The target is a YciI family protein from an unclassified Frankia, possibly a single domain of it. The site is a largely helical surface with adjoining loops, where acidic side chains lie beside nonpolar ones. The binder is a nanobody, numbered sequentially along its chain. All structures and binding effects here come from computation, with nothing measured.

Target sequence: MADLNRYELVVLRQGRPHPARGEDADYDRRQVEHLQYLESLRAGGSLVLYGGSDEPDTALRAALLFRTGSLDEARAAAEADPLVQAGYLAIEVVPFVSGFRAPERSLRSVDQ

Starting nanobody: QVQLQESGGGLVQAGGSLRLSCAKSGRPISLGTMGWFRQAPGKEREFVAAILLRSGITNYADSVKGRFTILRDKGMNTAYLQMNSLEPEDTAVYYCAATRKPSFKPEKFGFWGQGTQVTVSS

A model of the two together, with the target as the first chain:
Amino acid sequence: MADLNRYELVVLRQGRPHPARGEDADYDRRQVEHLQYLESLRAGGSLVLYGGSDEPDTALRAALLFRTGSLDEARAAAEADPLVQAGYLAIEVVPFVSGFRAPERSLRSVDQ
Amino acid sequence: QVQLQESGGGLVQAGGSLRLSCAKSGRPISLGTMGWFRQAPGKEREFVAAILLRSGITNYADSVKGRFTILRDKGMNTAYLQMNSLEPEDTAVYYCAATRKPSFKPEKFGFWGQGTQVTVSS
């Protein structure tokens, strides 16, 4: 039986309507702060992976894969996100189990 | 119960630095949060910084970002607030606070120290 890795998945969904980029200084600032915040969590080791959809009409805006060991820790971290604090993003936290993670480089390049 | 005792307050010139310590005793809260709040005369108590004890994830009020750093010791019994580039507006009573669960929401902090005065002169 394969061992499974346990994580905390945070799904960021569209919250309240937001201004277009460039139309609201507070929103624009929070977008910059949001990305800086996510990178700080990744650099600190708590956030394994973050990414998002650039499709304008998706319910899922971003996914954050945490390795804190606690759903409550991951929730607290996500709640501190500047876009979440302003209500532009909503969060959902779920336990997440992974059995495999593909290497970041192609296996063909290794075989050559 | 959880008891919190602050130390390190005092008088400092603007631009200076000060480090506050908060010792936690009593029942363990190693999966909780420790943080700092402050209250200037005539103002509401406000959040300054907090750290999730298990992961080390931190959160700061906008007014102190880049100037203050919250740290914890390995045993998770002491939290520190390193305050640099102090301004007269930082003058307040600083309270150590804690929760049993991970949270940066001010209303979740249920354990409080007695406070320590920080005064920043021009």

The nanobody meets the site through its CDR2 and CDR3 loops. Each candidate is compared with the parent, the best design so far.

## Positions 30, 54 and 105

Problem: The binder's S30 (CDR1) has no steady contact, R54 (CDR2) hydrogen-bonds to the target's T68 backbone, and K105 (CDR3) forms a salt bridge with target E79. Are S to K at position 30, R to K at 54 and K to R at 105 likely to strengthen binding?

Solution: Yes, likely, and this becomes the parent. K54 hydrogen-bonds to the target's G69 backbone, rests against G69 and E73, and bonds to E73 through its own backbone. R105 keeps the bridge, while K30 stays unengaged. K54 may explain the gain, but no mutation is isolated.

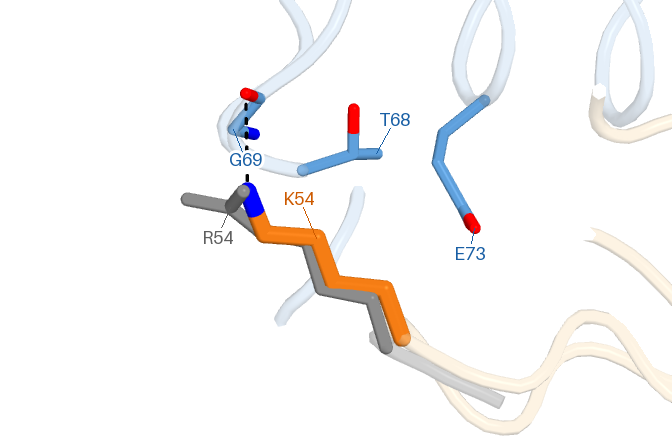
R to K at position 54 near target T68, G69 and E73, with the old side chain gray, the new orange and target residues blue. Each close-up shows one of several predicted models, with close polar atoms joined by dashes; the text goes by what most predictions agree on, which may be fewer bonds.

## Positions 54, 59 and 105

Problem: Binder K54 holds target G69 and E73, N59 (CDR2) grazes A80 and Q85, and R105 pairs with E79. If the parent acquires K to N at position 54, N to Y at 59 and R to T at 105, which way would binding move?

Solution: Sharply downward, most likely. No reliable pose emerges. Losing two positive charges beside glutamates could be responsible, as could the bulky tyrosine.

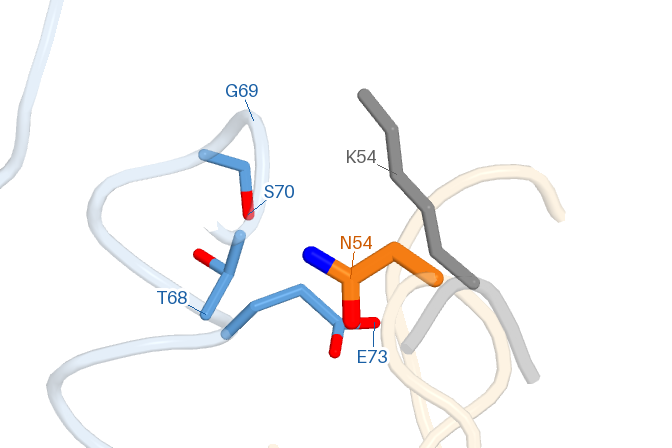
K to N at position 54, overlaid on the parent's pose, near target T68, G69, S70 and E73.

## Position 57

Problem: Binder I57 (CDR2) nestles against target L41 and A77. With I to Y at position 57, is binding tightened or loosened?

Solution: Greatly loosened, by the look of the prediction, and the binder's placement becomes uncertain. The ring is probably too large for this nonpolar patch.

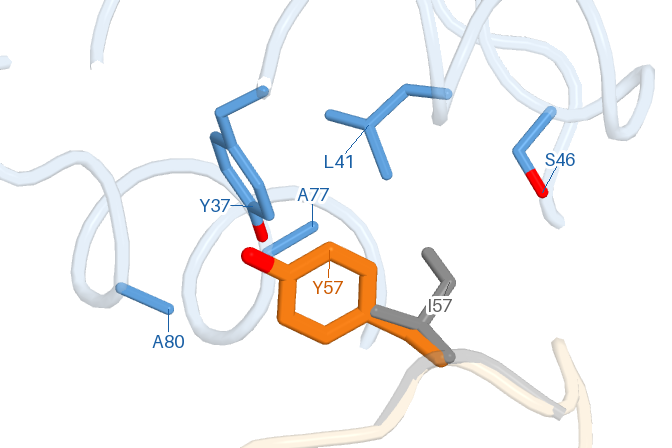
I to Y at position 57, overlaid on the parent's pose, near target L41, S46 and A77.

## Position 55

Problem: Binder S55 (CDR2) hydrogen-bonds to target E73 through both side chain and backbone. How does the candidate with S to G at position 55 bind compared with the parent?

Solution: It is predicted to bind far more weakly, without a dependable pose. Glycine removes the hydroxyl and may make the loop too flexible.

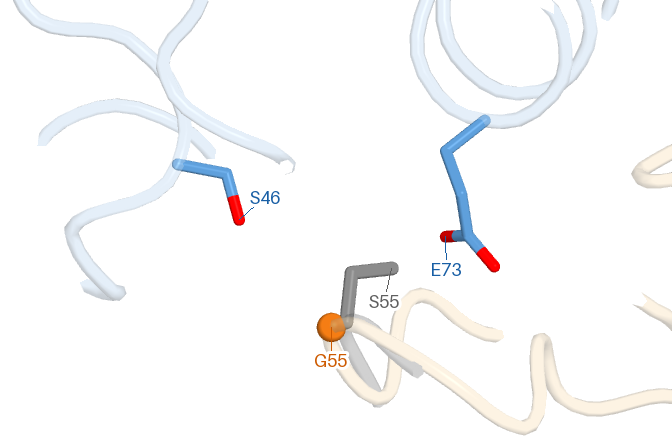
S to G at position 55, overlaid on the parent's pose, near target S46 and E73.

## Positions 52, 53 and 55

Problem: In CDR2, L52 lies against target E73 and A76, L53 brushes E73, and S55 bonds to it. After L to S at position 52, L to K at 53 and S to E at 55, does the binder bind more or less avidly?

Solution: Much less avidly, the prediction suggests, with no convincing pose. Lost leucine packing and a negative charge beside E73 are both plausible causes.

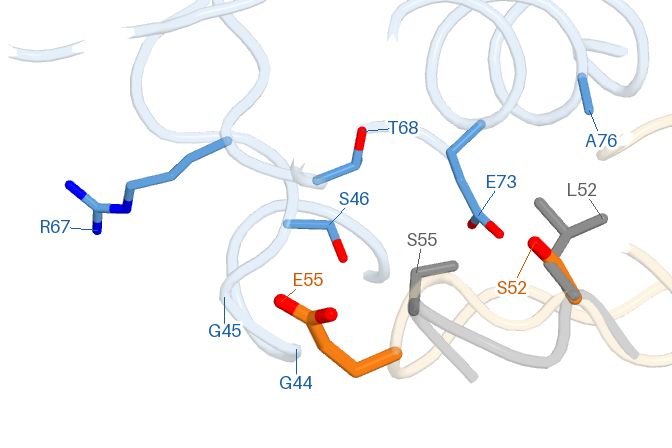
L to S at position 52 and S to E at 55, overlaid on the parent's pose, near target S46, T68, E73 and A76.

## Position 105

Problem: Binder R105 forms a salt bridge with target E79. Does R to H at position 105 reduce affinity?

Solution: Yes, predicted affinity falls. H105 still hydrogen-bonds to E79, but a mostly neutral histidine presumably offers less attraction than arginine.

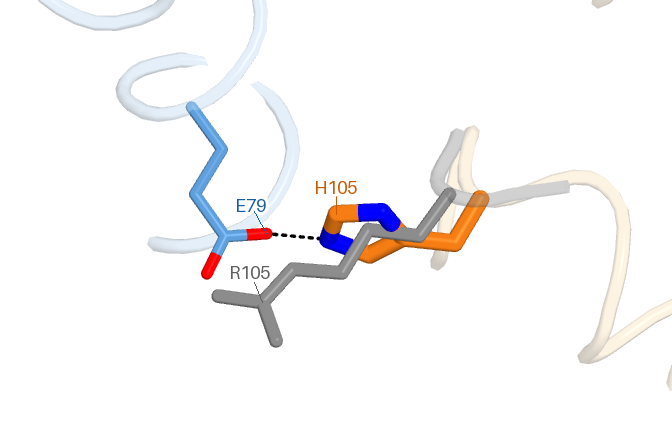
R to H at position 105 near target E79.

## Position 55

Problem: Binder S55 makes two hydrogen bonds to target E73. Is S to N at position 55 likely to strengthen binding?

Solution: No, it probably weakens it greatly, leaving the pose unresolved. Asparagine can donate hydrogen bonds, but its larger amide may not fit serine's space.

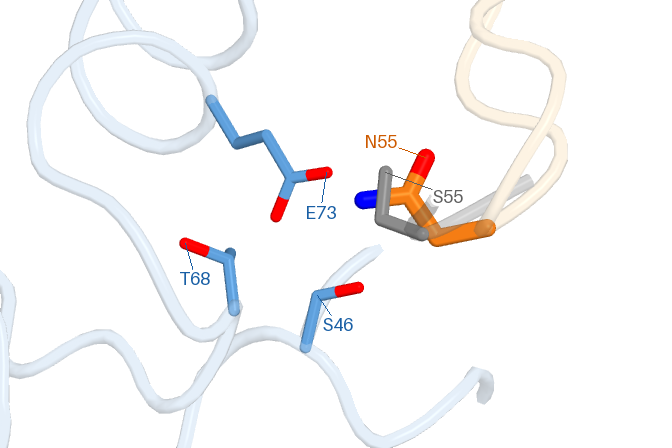
S to N at position 55 near target S46, T68 and E73.

## Position 54

Problem: Binder K54 contacts target G69 and E73. Supposing the parent gains K to D at position 54, where would binding go?

Solution: Steeply downward, most likely, and no trustworthy pose is found. Aspartate cannot donate a side-chain hydrogen bond to G69 and may repel E73.

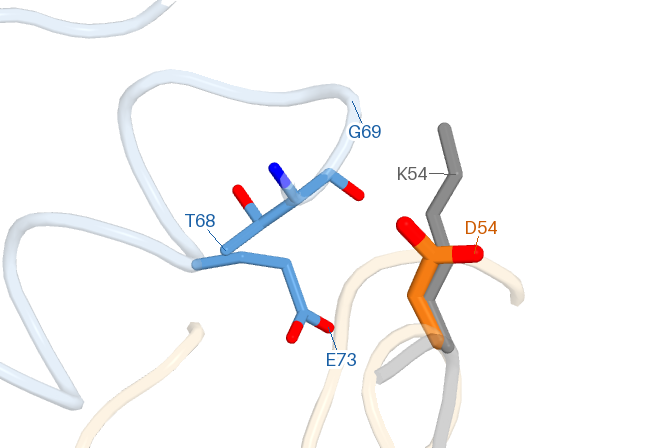
K to D at position 54, overlaid on the parent's pose, near target T68, G69 and E73.

## Position 59

Problem: Binder N59 only skims target A80 and Q85. Does N to V at position 59 tighten or loosen binding?

Solution: It tightens it in the prediction, and this candidate becomes the parent. V59 lightly touches target Y37 and A80. A small nonpolar group may suit those neighbours, though such faint contacts explain little.

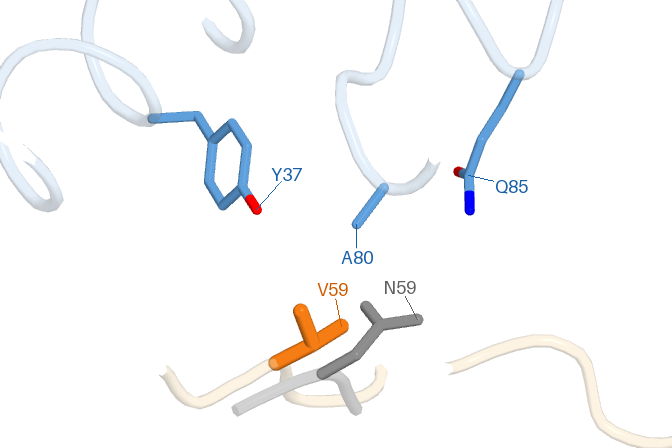
N to V at position 59 near target Y37, A80 and Q85.

## Position 105

Problem: Binder R105 pairs with target E79. With R to L at position 105, how does binding compare with the parent's?

Solution: It is expected to be far weaker. L105 makes no lasting contact, and binder K54 stops packing against target E73. Arginine, histidine and leucine rank in that order, suggesting that E79 favors a positive charge, then a polar partner.

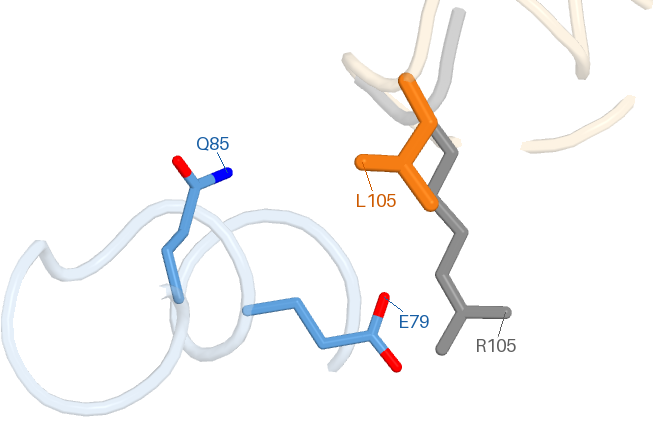
R to L at position 105 near target E79 and Q85.

## Position 102

Problem: Binder P102 (CDR3) sits against target D72 and E73. After P to M at position 102, is binding more or less avid?

Solution: Far less avid, as modelled, with no credible pose. Proline's compact ring may shape CDR3 in a way that flexible methionine cannot.

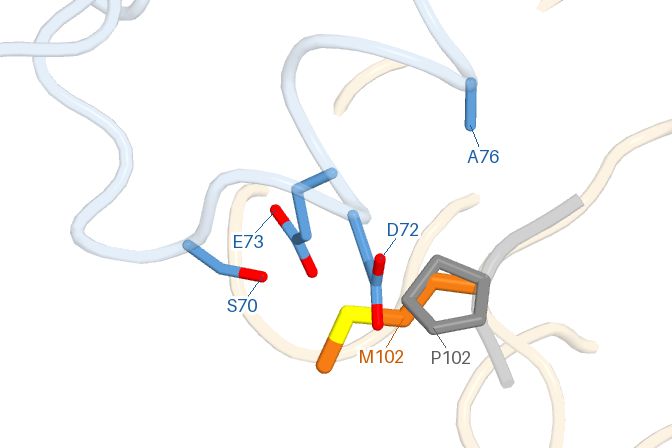
P to M at position 102 near target S70, D72, E73 and A76.

## Position 55

Problem: Binder S55 now rests on target T68 as well as bonding to E73. Does S to T at position 55 reduce affinity?

Solution: Yes, computed affinity drops sharply. T55 merely grazes target S46 and E73. Binder V59 gains packing on A80, but L52 loses it on E73, and K54 loses its G69 packing and backbone bond to E73. The extra methyl apparently displaces the loop.

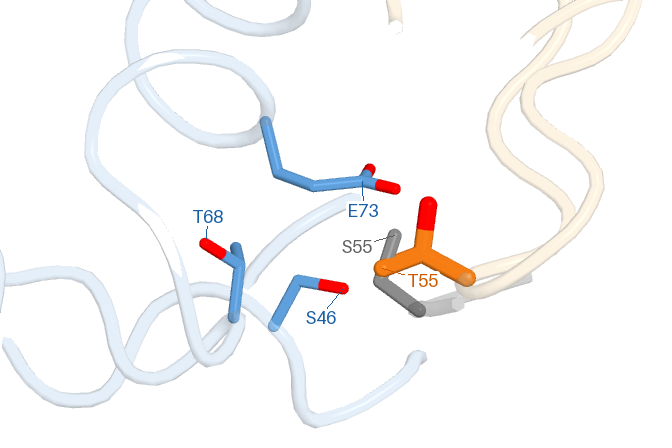
S to T at position 55 near target S46, T68 and E73.

## Position 53

Problem: Binder L53 makes only glancing contact with target E73. Is L to R at position 53 likely to strengthen binding?

Solution: Yes, likely, and this becomes the parent. The R53 backbone hydrogen-bonds to E73, although binder K54 no longer packs there. No salt bridge appears, so arginine may help by adjusting the loop or through general attraction to this acidic patch.

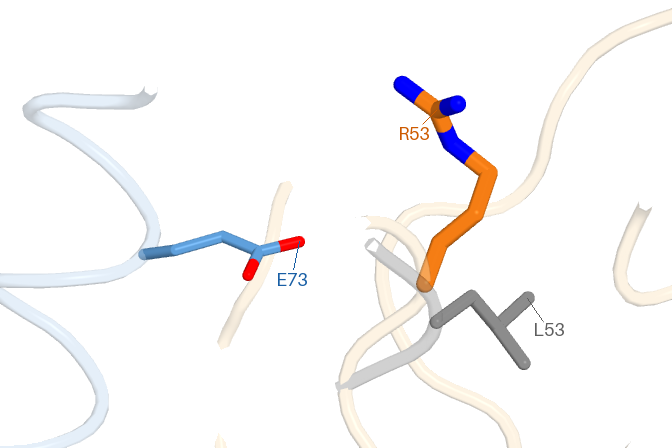
L to R at position 53 near target E73.

## Positions 57, 59 and 104

Problem: Binder I57 packs against target L41, S46 and A77, V59 brushes Y37 and A80, and F104 (CDR3) covers A76 and A80. Given I to Y at position 57, V to I at 59 and F to L at 104, which direction would binding take?

Solution: Far downward, most likely, with the pose in doubt. Y57 alone was already very unfavorable, so the other mutations cannot be judged.

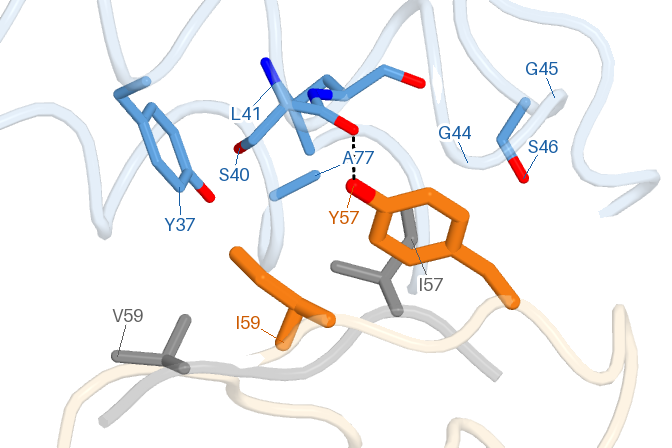
I to Y at position 57 and V to I at 59 near target Y37, L41, S46 and A77.

## Position 55

Problem: In the parent carrying R53 and V59, S55 still contacts target T68 and E73. With S to N at position 55, is binding tightened or loosened?

Solution: Greatly loosened, going by the prediction, and again no firm pose results. The newer mutations seem to make no room for asparagine.

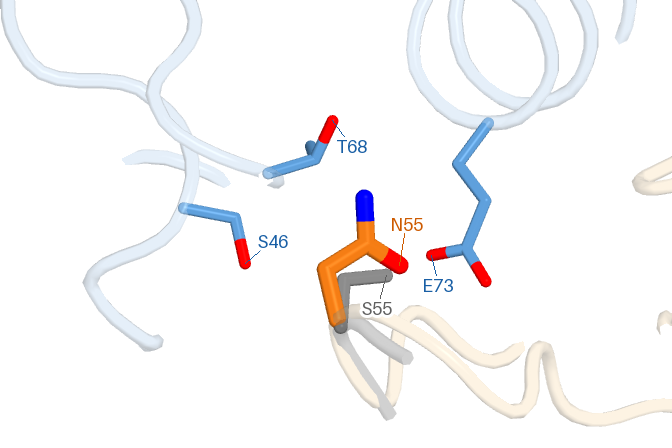
S to N at position 55, overlaid on the parent's pose, near target S46, T68 and E73.

## Positions 53, 54 and 57

Problem: Binder R53 and K54 bond to target E73, K54 also holds G69, and I57 meets L41, S46 and A77. How does binding compare after R to D at position 53, K to N at 54 and I to H at 57?

Solution: It is predicted to be much weaker, with no settled pose. The loop turns more negative beside E73 and puts a polar ring against L41, and either could hurt.

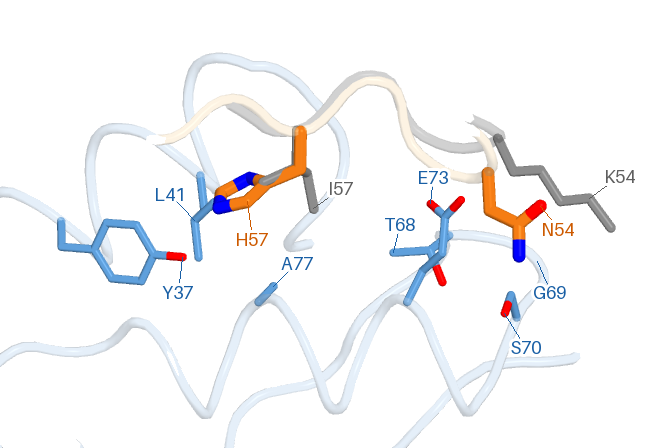
I to H at position 57 and K to N at 54, overlaid on the parent's pose, near target L41, G69, E73 and A77.

## Positions 55, 57 and 104

Problem: Binder S55 bonds to target E73, I57 packs against L41, S46 and A77, and F104 against A76 and A80. After S to A at position 55, I to V at 57 and F to L at 104, does the binder bind more or less avidly?

Solution: Much less avidly, it seems from the prediction, and its placement is unreliable. All three side chains shrink, probably costing a hydrogen bond and packing, but their shares are unknown.

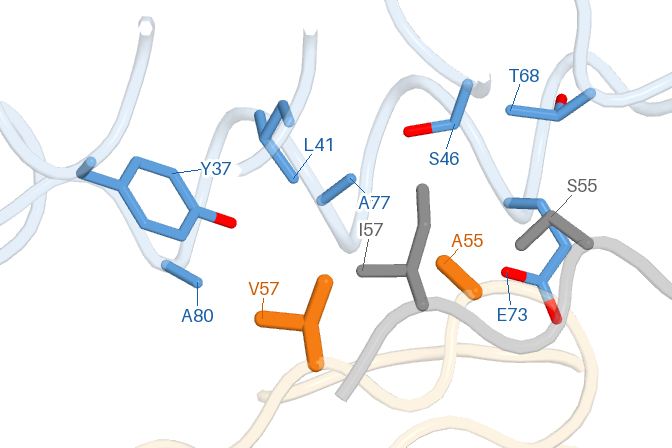
I to V at position 57 and S to A at 55 near target L41, T68, E73 and A77.

## What the target wants

The best design carries K30, R53, K54, V59 and R105. It has a confident modelled interface and is predicted to bind far better than the start.

Final nanobody: QVQLQESGGGLVQAGGSLRLSCAKSGRPIKLGTMGWFRQAPGKEREFVAAILRKSGITVYADSVKGRFTILRDKGMNTAYLQMNSLEPEDTAVYYCAATRKPSFRPEKFGFWGQGTQVTVSS

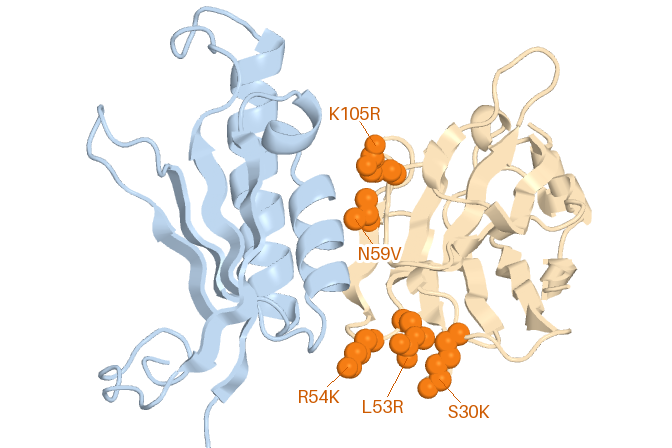
The final complex, with the target pale blue, the binder pale orange and side chains that differ from the start as orange spheres.

The predictions favor a CDR2 that surrounds target E73 with backbone hydrogen bonds from positions 53 to 55, with positive side chains at 53 and 54 and serine at 55. Around it, they favor compact nonpolar packing: binder L52 on target E73 and A76, I57 on L41 and A77, P102 on D72 and E73, and F104 on A76 and A80, with valine at 59. L52 and F104 were never changed alone, so their importance is less certain.

Arginine is preferred to histidine or leucine at 105, although its bridge to target E79 is not among the final model's contacts. That model also leaves the binder's framework D62 near target E33, an untested pairing of like charges.

The predictions argue against acidic residues near target E73, rings at binder position 57, methionine at 102, and even small departures from serine at 55.